# Shaping a nanobody against a DUF3224 protein

The target is a DUF3224 domain-containing protein from Paraglaciecola.

Target sequence: MQNLTGQFQIKDWQETTQSEYEEGKRSLAKVKLEYSGDIVGTSDLQYLLSYQADGSAEFVGFETIQASVNDISGYLILRHLGQFVNGVASSQFEIIQSSIDDNLIGLKGDFTSGENGVAGYTIHLN

Starting nanobody, numbered sequentially along the chain: QVQLVESGGGLVQAEGSLRLSCLVSGDAFDASGIGWYRQAPGKQREFVARIAWRDRINYADSVRGRFTISKDNSKKTLYLQMGSLQPEDTAVYYCRLLFFSTYWGQGTQVTVSS

Co-folded model of the target and the binder:
Amino acid sequence: MQNLTGQFQIKDWQETTQSEYEEGKRSLAKVKLEYSGDIVGTSDLQYLLSYQADGSAEFVGFETIQASVNDISGYLILRHLGQFVNGVASSQFEIIQSSIDDNLIGLKGDFTSGENGVAGYTIHLN
Amino acid sequence: QVQLVESGGGLVQAEGSLRLSCLVSGDAFDASGIGWYRQAPGKQREFVARIAWRDRINYADSVRGRFTISKDNSKKTLYLQMGSLQPEDTAVYYCRLLFFSTYWGQGTQVTVSS
């Protein structure tokens, strides 16, 4: 298998409204995730979310995963660009730092949420 | 961790009333939408009522005028006041929350006897 795949579960979500405006709001979310599959570990991330009038959102953020990949432990730092539409969150992200394997740096991936705080992820190998 | 717990279901005679509650744990209660769905045996889960973004309220045509959705932000609780109940309203009623994901409760049974 060339790609790294698996799931994560949202374990904690603390969101604070930063500003409100007529047709939406901006929030900061502090989130903890638990990863399984090819990446095994836990993460802390922060999303900055811009909600639109219909309750959809666009978000950006940084995530630090404390992970094991191929039995090598360390951390990964991901940069996210994503959206939440009609109950589904998705992100295109890039690994911008790695202490596990330098070959992971620059790889892109994505996730799509399912139900009850679970999402599937894929990291694409070049 | 987001959890949804429904309560208030039960057996009621036709033309009767029930009030359902959905308690939301965690910081998710002010999310982009929260509402009620129901599923009768052998049928698809169907929309009942929703409080959407900015407190906009929507009802399915089949319940408009008989059901009232409301919420109490301080108690993190969503309510469904059901009046003029008919046997066709018999179903498992589910709370649904849109918060980065779609969350469902385990459901509460409502049975309306003739």

All structures, and every verdict on whether a mutation helped, hurt or preserved binding, were computed rather than measured.

## The three CDR loops

The first step was F100W+S101R, in CDR3. Phe100 lay among hydrophobic target residues including Ile10, Trp13 and Phe111, while Ser101 hydrogen-bonded to the target backbone at Gly114, Asn116 and Gly117. The pair was predicted to weaken binding greatly. No reliable complex emerged, perhaps because one or both larger side chains did not fit.

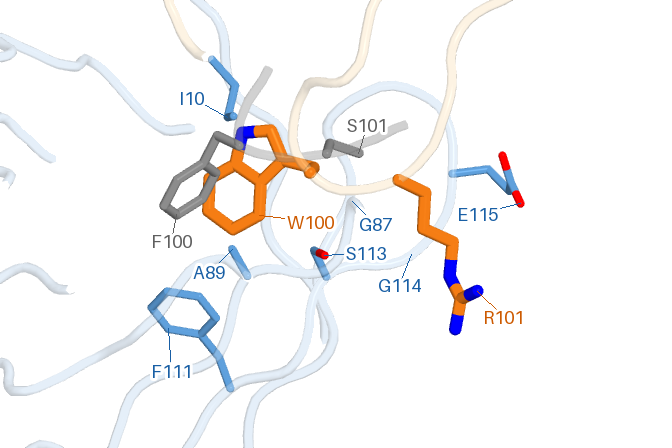
F100W+S101R near target Ile10, Phe111 and Gly114, with old side chains in gray, new ones in orange and target residues in blue. Each close-up shows one of several predicted models, with close polar atoms joined by dashes; the description keeps to bonds found in a majority of the models.

S32K+R54K+F99E spanned all three loops. Ser32 rested on target Gly55, Arg54 grazed target residues Tyr21 to Gly24, and Phe99 leaned on target Trp13. This variant scored far below the starting design and had no convincing bound position. Burying a new charge at 32 or 99 may have been costly.

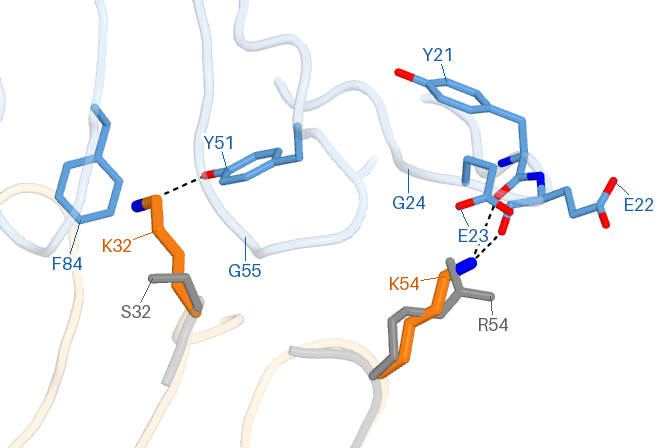
S32K+R54K beside target Glu22, Glu23, Gly55 and Phe84.

A31I+A52T+F99V replaced two alanines that had no stable contacts, along with the ring on target Trp13. It was expected to enhance affinity greatly and became the incumbent, the design to build on. Ile31 now lay against target Glu15 and Tyr51, its backbone bonding to Lys25. Thr52 hydrogen-bonded to the backbone of target Ala53 and touched Asp54, while Val99 made only glancing contact. Added nonpolar surface and a new hydroxyl plausibly helped, though the mutations were not tested separately.

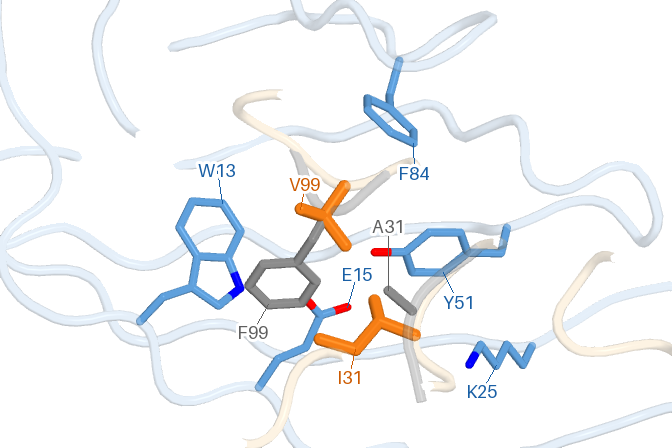
A31I+F99V with target Trp13, Glu15, Lys25 and Tyr51.

Next came S32L+V99M. Ser32 now hydrogen-bonded to the backbone of target Gly55, and Val99 brushed target Phe84 and Gly87. The variant was predicted to bind much worse than the incumbent. Leu32 reached target Tyr51 and Phe84 and Met99 reached Trp13, but the binder's Ile31 and Thr52 lost contacts. The new packing may have come at the expense of a better arrangement nearby.

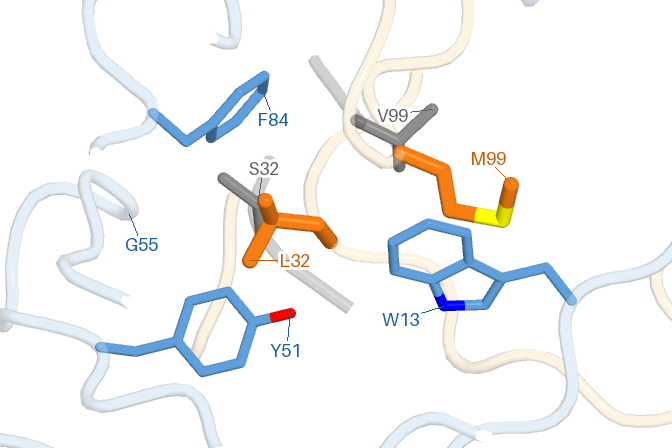
S32L+V99M among target Trp13, Tyr51, Gly55 and Phe84.

## CDR2 and the flanks of CDR3

W53Y changed a tryptophan that nestled against target Glu20, Gly24, Lys25, Tyr51, Gln52 and Ala53 and bonded to the Gln52 backbone. The mutation was expected to reduce affinity sharply. The nanobody could not be placed with confidence, suggesting that the smaller ring covered this broad patch less well.

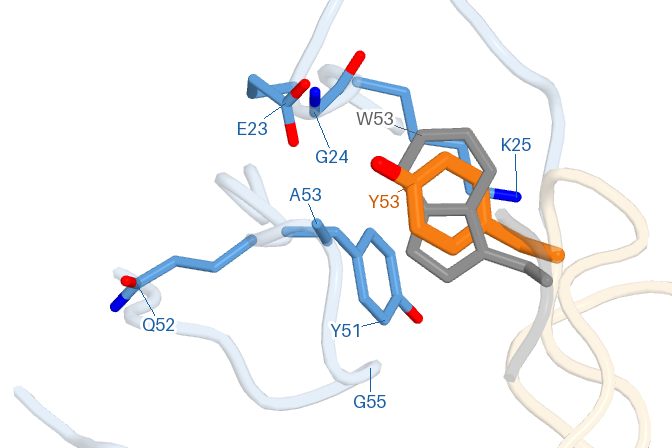
W53Y facing target Gly24, Lys25, Tyr51 and Gln52.

R96N shortened a CDR3 side chain that hydrogen-bonded to the backbone of target Asn86. It scored below the incumbent. Asn96 made no lasting contact, probably because it lacked arginine's reach, and the binder's Ser101 stopped packing against target Gly117.

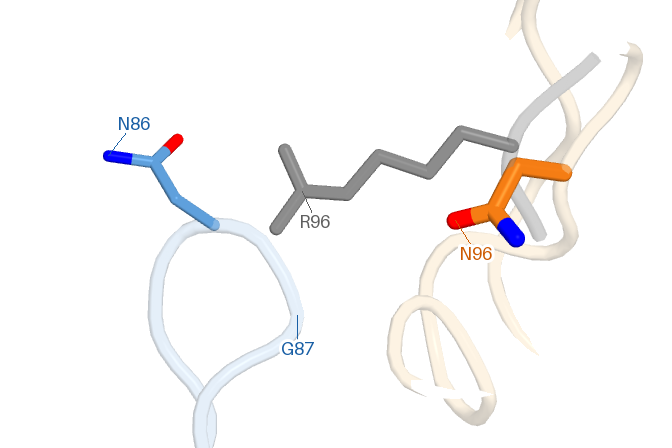
R96N next to target Asn86 and Gly87.

T52A+S101Q replaced two hydroxyl-bearing residues. Thr52 bonded to the target backbone at Ala53, and Ser101 did so at Gly117 and Val118. Binding was predicted to weaken greatly, and no dependable complex formed. Alanine cannot supply threonine's side-chain hydrogen bond, and glutamine may be too long for serine's place, so either could have been responsible.

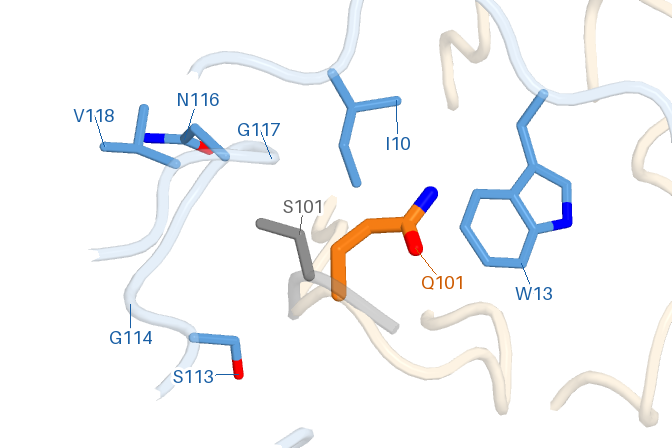
S101Q near target Asn116, Gly117 and Val118.

## Around target Trp13 and Tyr51

A28L enlarged a CDR1 residue with no consistent target contact. It was predicted to strengthen binding and was carried forward. Leu28 settled against target Trp13, whose flat indole is a natural partner for an aliphatic side chain. Packing also appeared between the binder's Ser32 and target Gly55, and the binder's Leu98 and Thr102 closed onto target Gly87. Covering more nonpolar surface is the likely benefit.

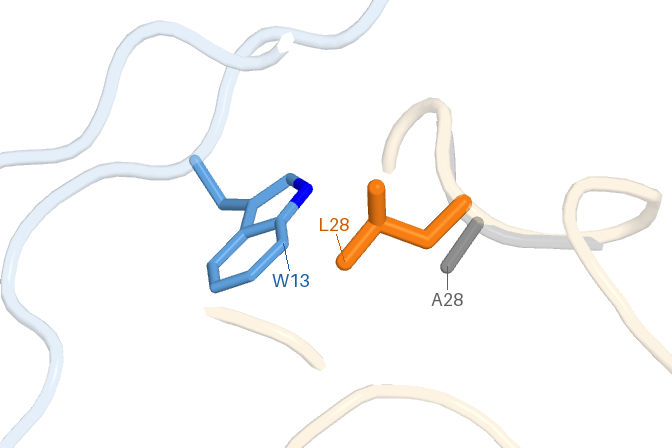
A28L alongside target Trp13.

W53Y was then tried on this new incumbent, where Trp53 held the same patch around target Lys25 and Tyr51. The variant was predicted to bind worse. This time a complex could be modelled: Tyr53 kept the bond to the backbone of target Gln52 and reached Gly55, but lost Glu20 and Gly24. Both attempts suggest that the span of the indole matters.

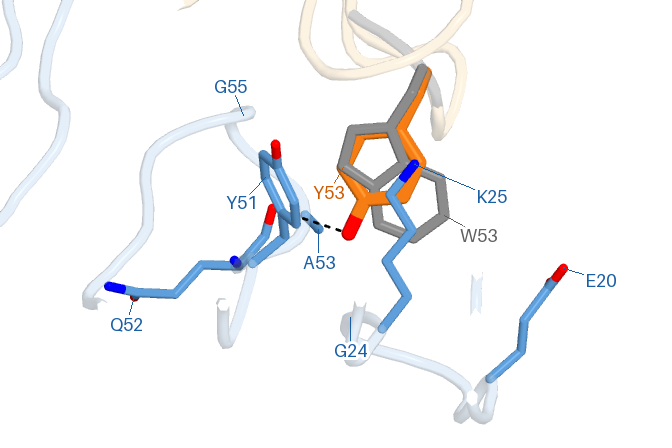
W53Y with target Glu20, Gly24, Gln52 and Gly55.

S32V+T52Y+F100V altered the binder's hydrogen-bond partners for target Gly55 and Ala53, together with the ring lying among target Ile10, Trp13, Tyr47 and Phe111. It scored far below the incumbent and yielded no trustworthy structure. Losing two small polar side chains next to the target backbone is one plausible cause, but the three effects cannot be separated.

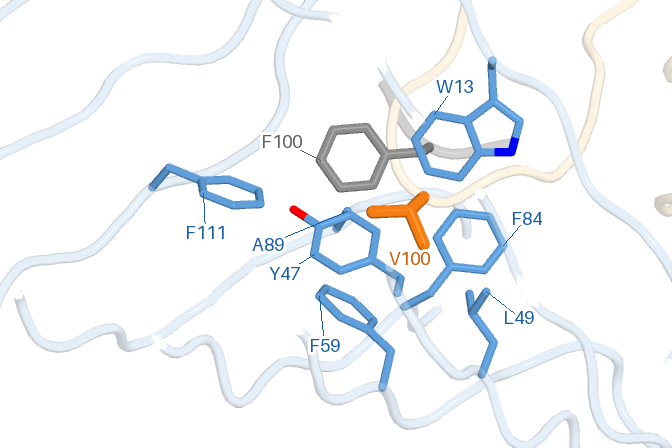
F100V amid target Trp13, Tyr47, Ala89 and Phe111.

## Along CDR3

T102A trimmed a residue that touched target Gly87 and Glu115 and paired backbone to backbone with Gly87 and Asn116. The mutation was expected to reduce affinity. Ala102 paired with target Gly114 and Asn116 instead, leaving Gly87, and the binder's framework Trp104 lost its hydrogen bond to target Glu115. Threonine may help hold CDR3 against both stretches of the target at once.

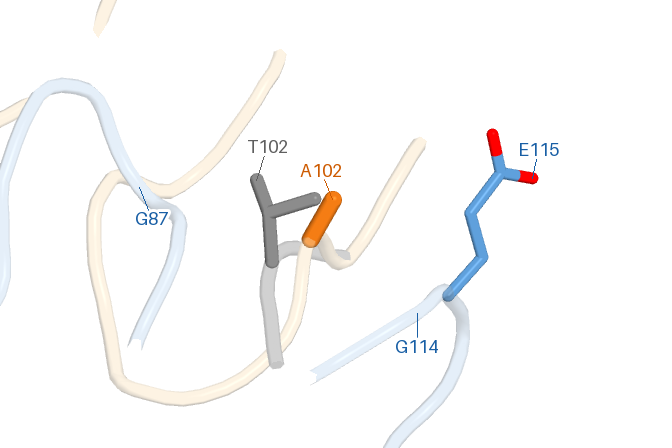
T102A beside target Gly87, Gly114 and Glu115.

V99F restored the original ring where valine only skimmed target Phe84 and Gly87. Predicted binding was essentially unchanged, so valine stayed. Phe99 regained target Trp13, while elsewhere hydrogen bonds were gained and packing was lost. This hints that F99V was not the main source of the earlier triple mutant's gain, although the background had since changed.

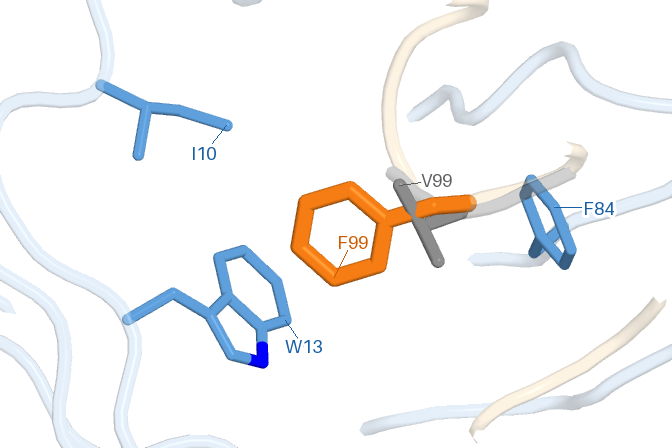
V99F near target Ile10, Trp13 and Phe84.

V99I added just one carbon to the same lightly engaged valine. It was predicted to bind much worse. Ile99 also reached target Trp13, and the binder's Leu98 and Thr102 lost their packing against target Gly87. Phenylalanine had made partly similar trades without penalty, so neither size nor the contacts explain so large a drop.

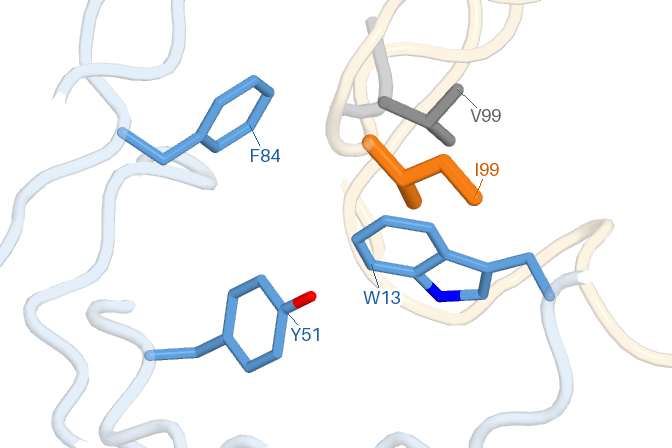
V99I with target Trp13, Tyr51 and Phe84.

## CDR2 and CDR3 together

In R54K+F100G, the outgoing arginine bonded to the backbone of target Glu22 and touched Ala53. The phenylalanine sat against target Phe8, Ile10, Trp13, Tyr47, Ala89, Phe111 and Ser113. The pair was expected to enhance affinity and became the incumbent. Lys54 kept only target Ala53 and Gly100 made little contact, but the binder's Leu98 gained target Phe84, Val99 gained target Trp13, and Thr102 bonded to the backbone of target Gly87. Glycine's flexibility may have let its neighbours settle more comfortably, though neither mutation was tested alone.

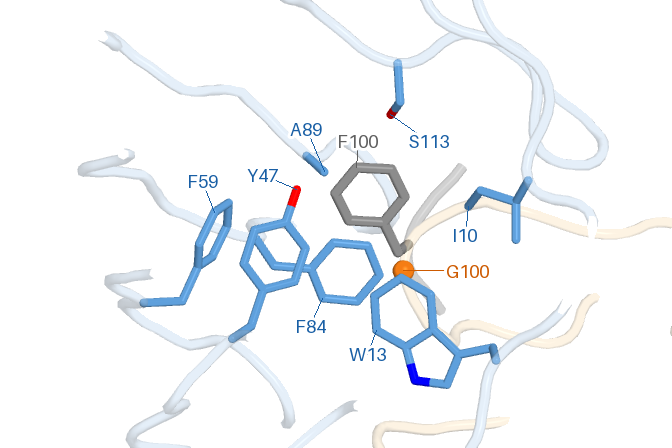
F100G facing target Ile10, Trp13, Tyr47 and Phe84.

The next step, W53Q+T102N, replaced the indole on the target's Lys25 and Tyr51 patch and the threonine bonded to target Gly87 and Asn116. It scored far below the incumbent, with no credible binding mode. The two amides probably could not replace the lost nonpolar surface, in keeping with the earlier single mutations at both positions.

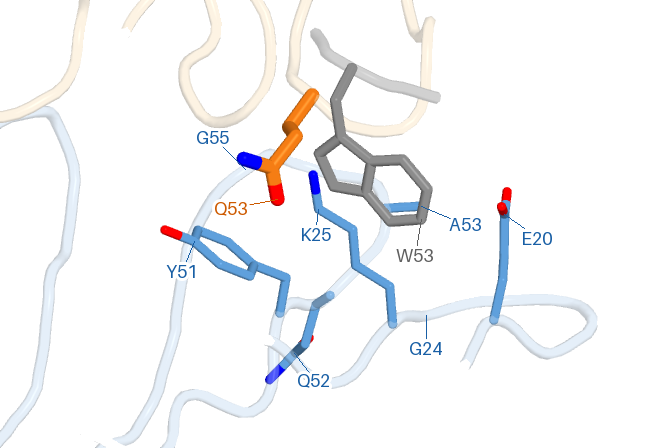
W53Q laid onto the earlier design's pose, near target Glu20, Lys25, Tyr51 and Gln52.

## CDR1 and the surrounding contacts

L28M+D30S+G100Y changed the leucine on target Trp13, an aspartate that grazed target Lys25, and the glycine hovering by target Ile10 and Trp13. The combination was predicted to weaken binding. Met28 and Ser30 behaved like their predecessors, and Tyr100 met target Ile10 and Trp13. However, the binder's Leu98 and Val99 lost their newly gained contacts, which fits the idea that glycine had helped them settle.

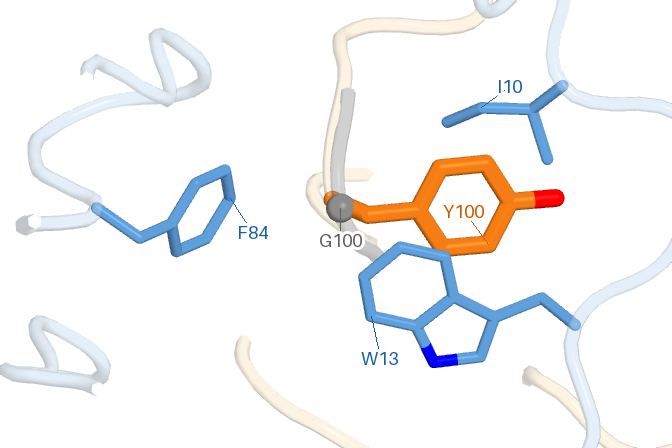
G100Y beside target Ile10, Trp13 and Phe84.

R56L, in CDR2, replaced an arginine that formed a salt bridge with target Glu23 and rested on Ala53. It scored about level with the incumbent and was not kept. Leu56 retained the contact with target Ala53, so the salt bridge apparently added little, as is common for charge pairs exposed to water.

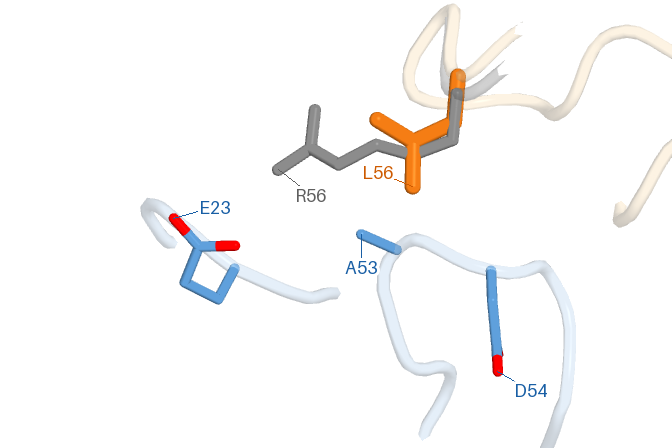
R56L with target Glu23, Ala53 and Asp54.

L28F+S101D+Y103D followed. Leu28 lay on target Trp13, Ser101 bonded to the backbone of target Gly117, and Tyr103 covered target Asn116 and Gly117. These mutations were expected to reduce affinity severely, and the complex could not be modelled reliably. Two new carboxylates near backbone carbonyls and target Glu115 may have been unfavorable, although the larger ring at 28 could also have contributed.

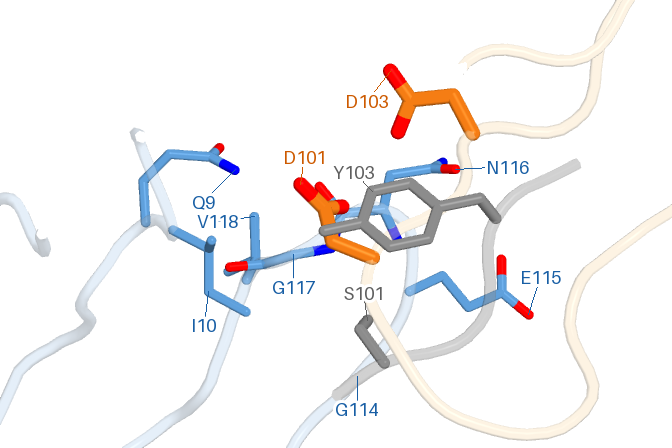
S101D+Y103D laid onto the earlier design's pose, near target Glu115, Asn116 and Gly117.

L28Y+I31V+S32D changed the CDR1 residues that met target Trp13, Glu15 and Gly55, respectively. The variant was predicted to bind far worse. Tyr28 found no steady partner, Val31 hardly reached the target, and Asp32 traded the bond to target Gly55 for one to Tyr51, while also touching Phe84. Lost packing and a charge beside aromatic rings are both plausible costs.

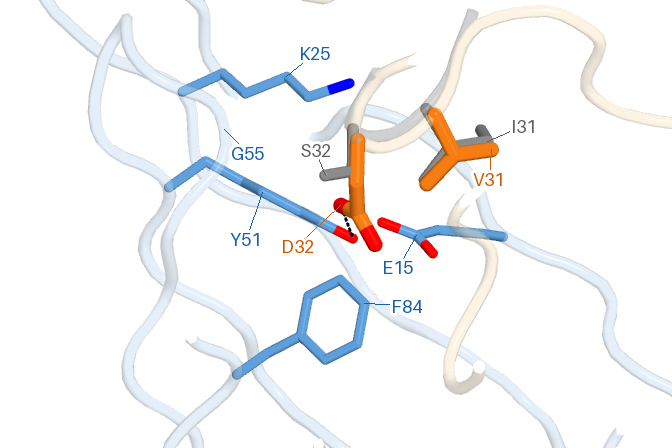
I31V+S32D among target Glu15, Lys25, Tyr51 and Phe84.

## The whole interface

The best design carried A28L+A31I+A52T+R54K+F99V+F100G. It was predicted to bind far better than the starting nanobody, with a confidently modelled interface.

Final sequence: QVQLVESGGGLVQAEGSLRLSCLVSGDLFDISGIGWYRQAPGKQREFVARITWKDRINYADSVRGRFTISKDNSKKTLYLQMGSLQPEDTAVYYCRLLVGSTYWGQGTQVTVSS

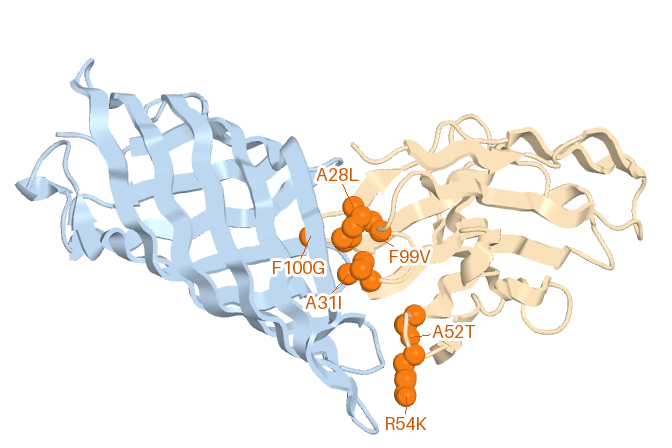
The final complex, with the target in pale blue, the binder in pale orange and side chains that differ from the start as orange spheres.

In CDR1, the predictions favor aliphatic side chains with enough reach: leucine at 28 for target Trp13 and, with less direct evidence, isoleucine at 31 for target Glu15. In CDR2 they favor tryptophan at 53, spread across the patch around target Lys25 and Tyr51. Small hydroxyl-bearing residues at binder positions 32, 52, 101 and 102 appear to suit the target's exposed backbone.

For the rest of CDR3, the predictions favor a long hydrogen-bond donor at 96 for target Asn86, Leu98 against target Phe84 and Gly87, and Tyr103, with framework Trp104, along target Glu115 to Gly117. Binder position 99 accepted valine or phenylalanine but not isoleucine. Position 100 did well as glycine, at least alongside Lys54, and the salt bridge from Arg56 seemed dispensable, so an impressive contact is not necessarily an essential one.

The predictions argue against shrinking the binder's Trp53, Arg96 or Thr102. Bulky or charged replacements for its Ser32 and Ser101 also look best avoided, although these were only tried in combination with other mutations.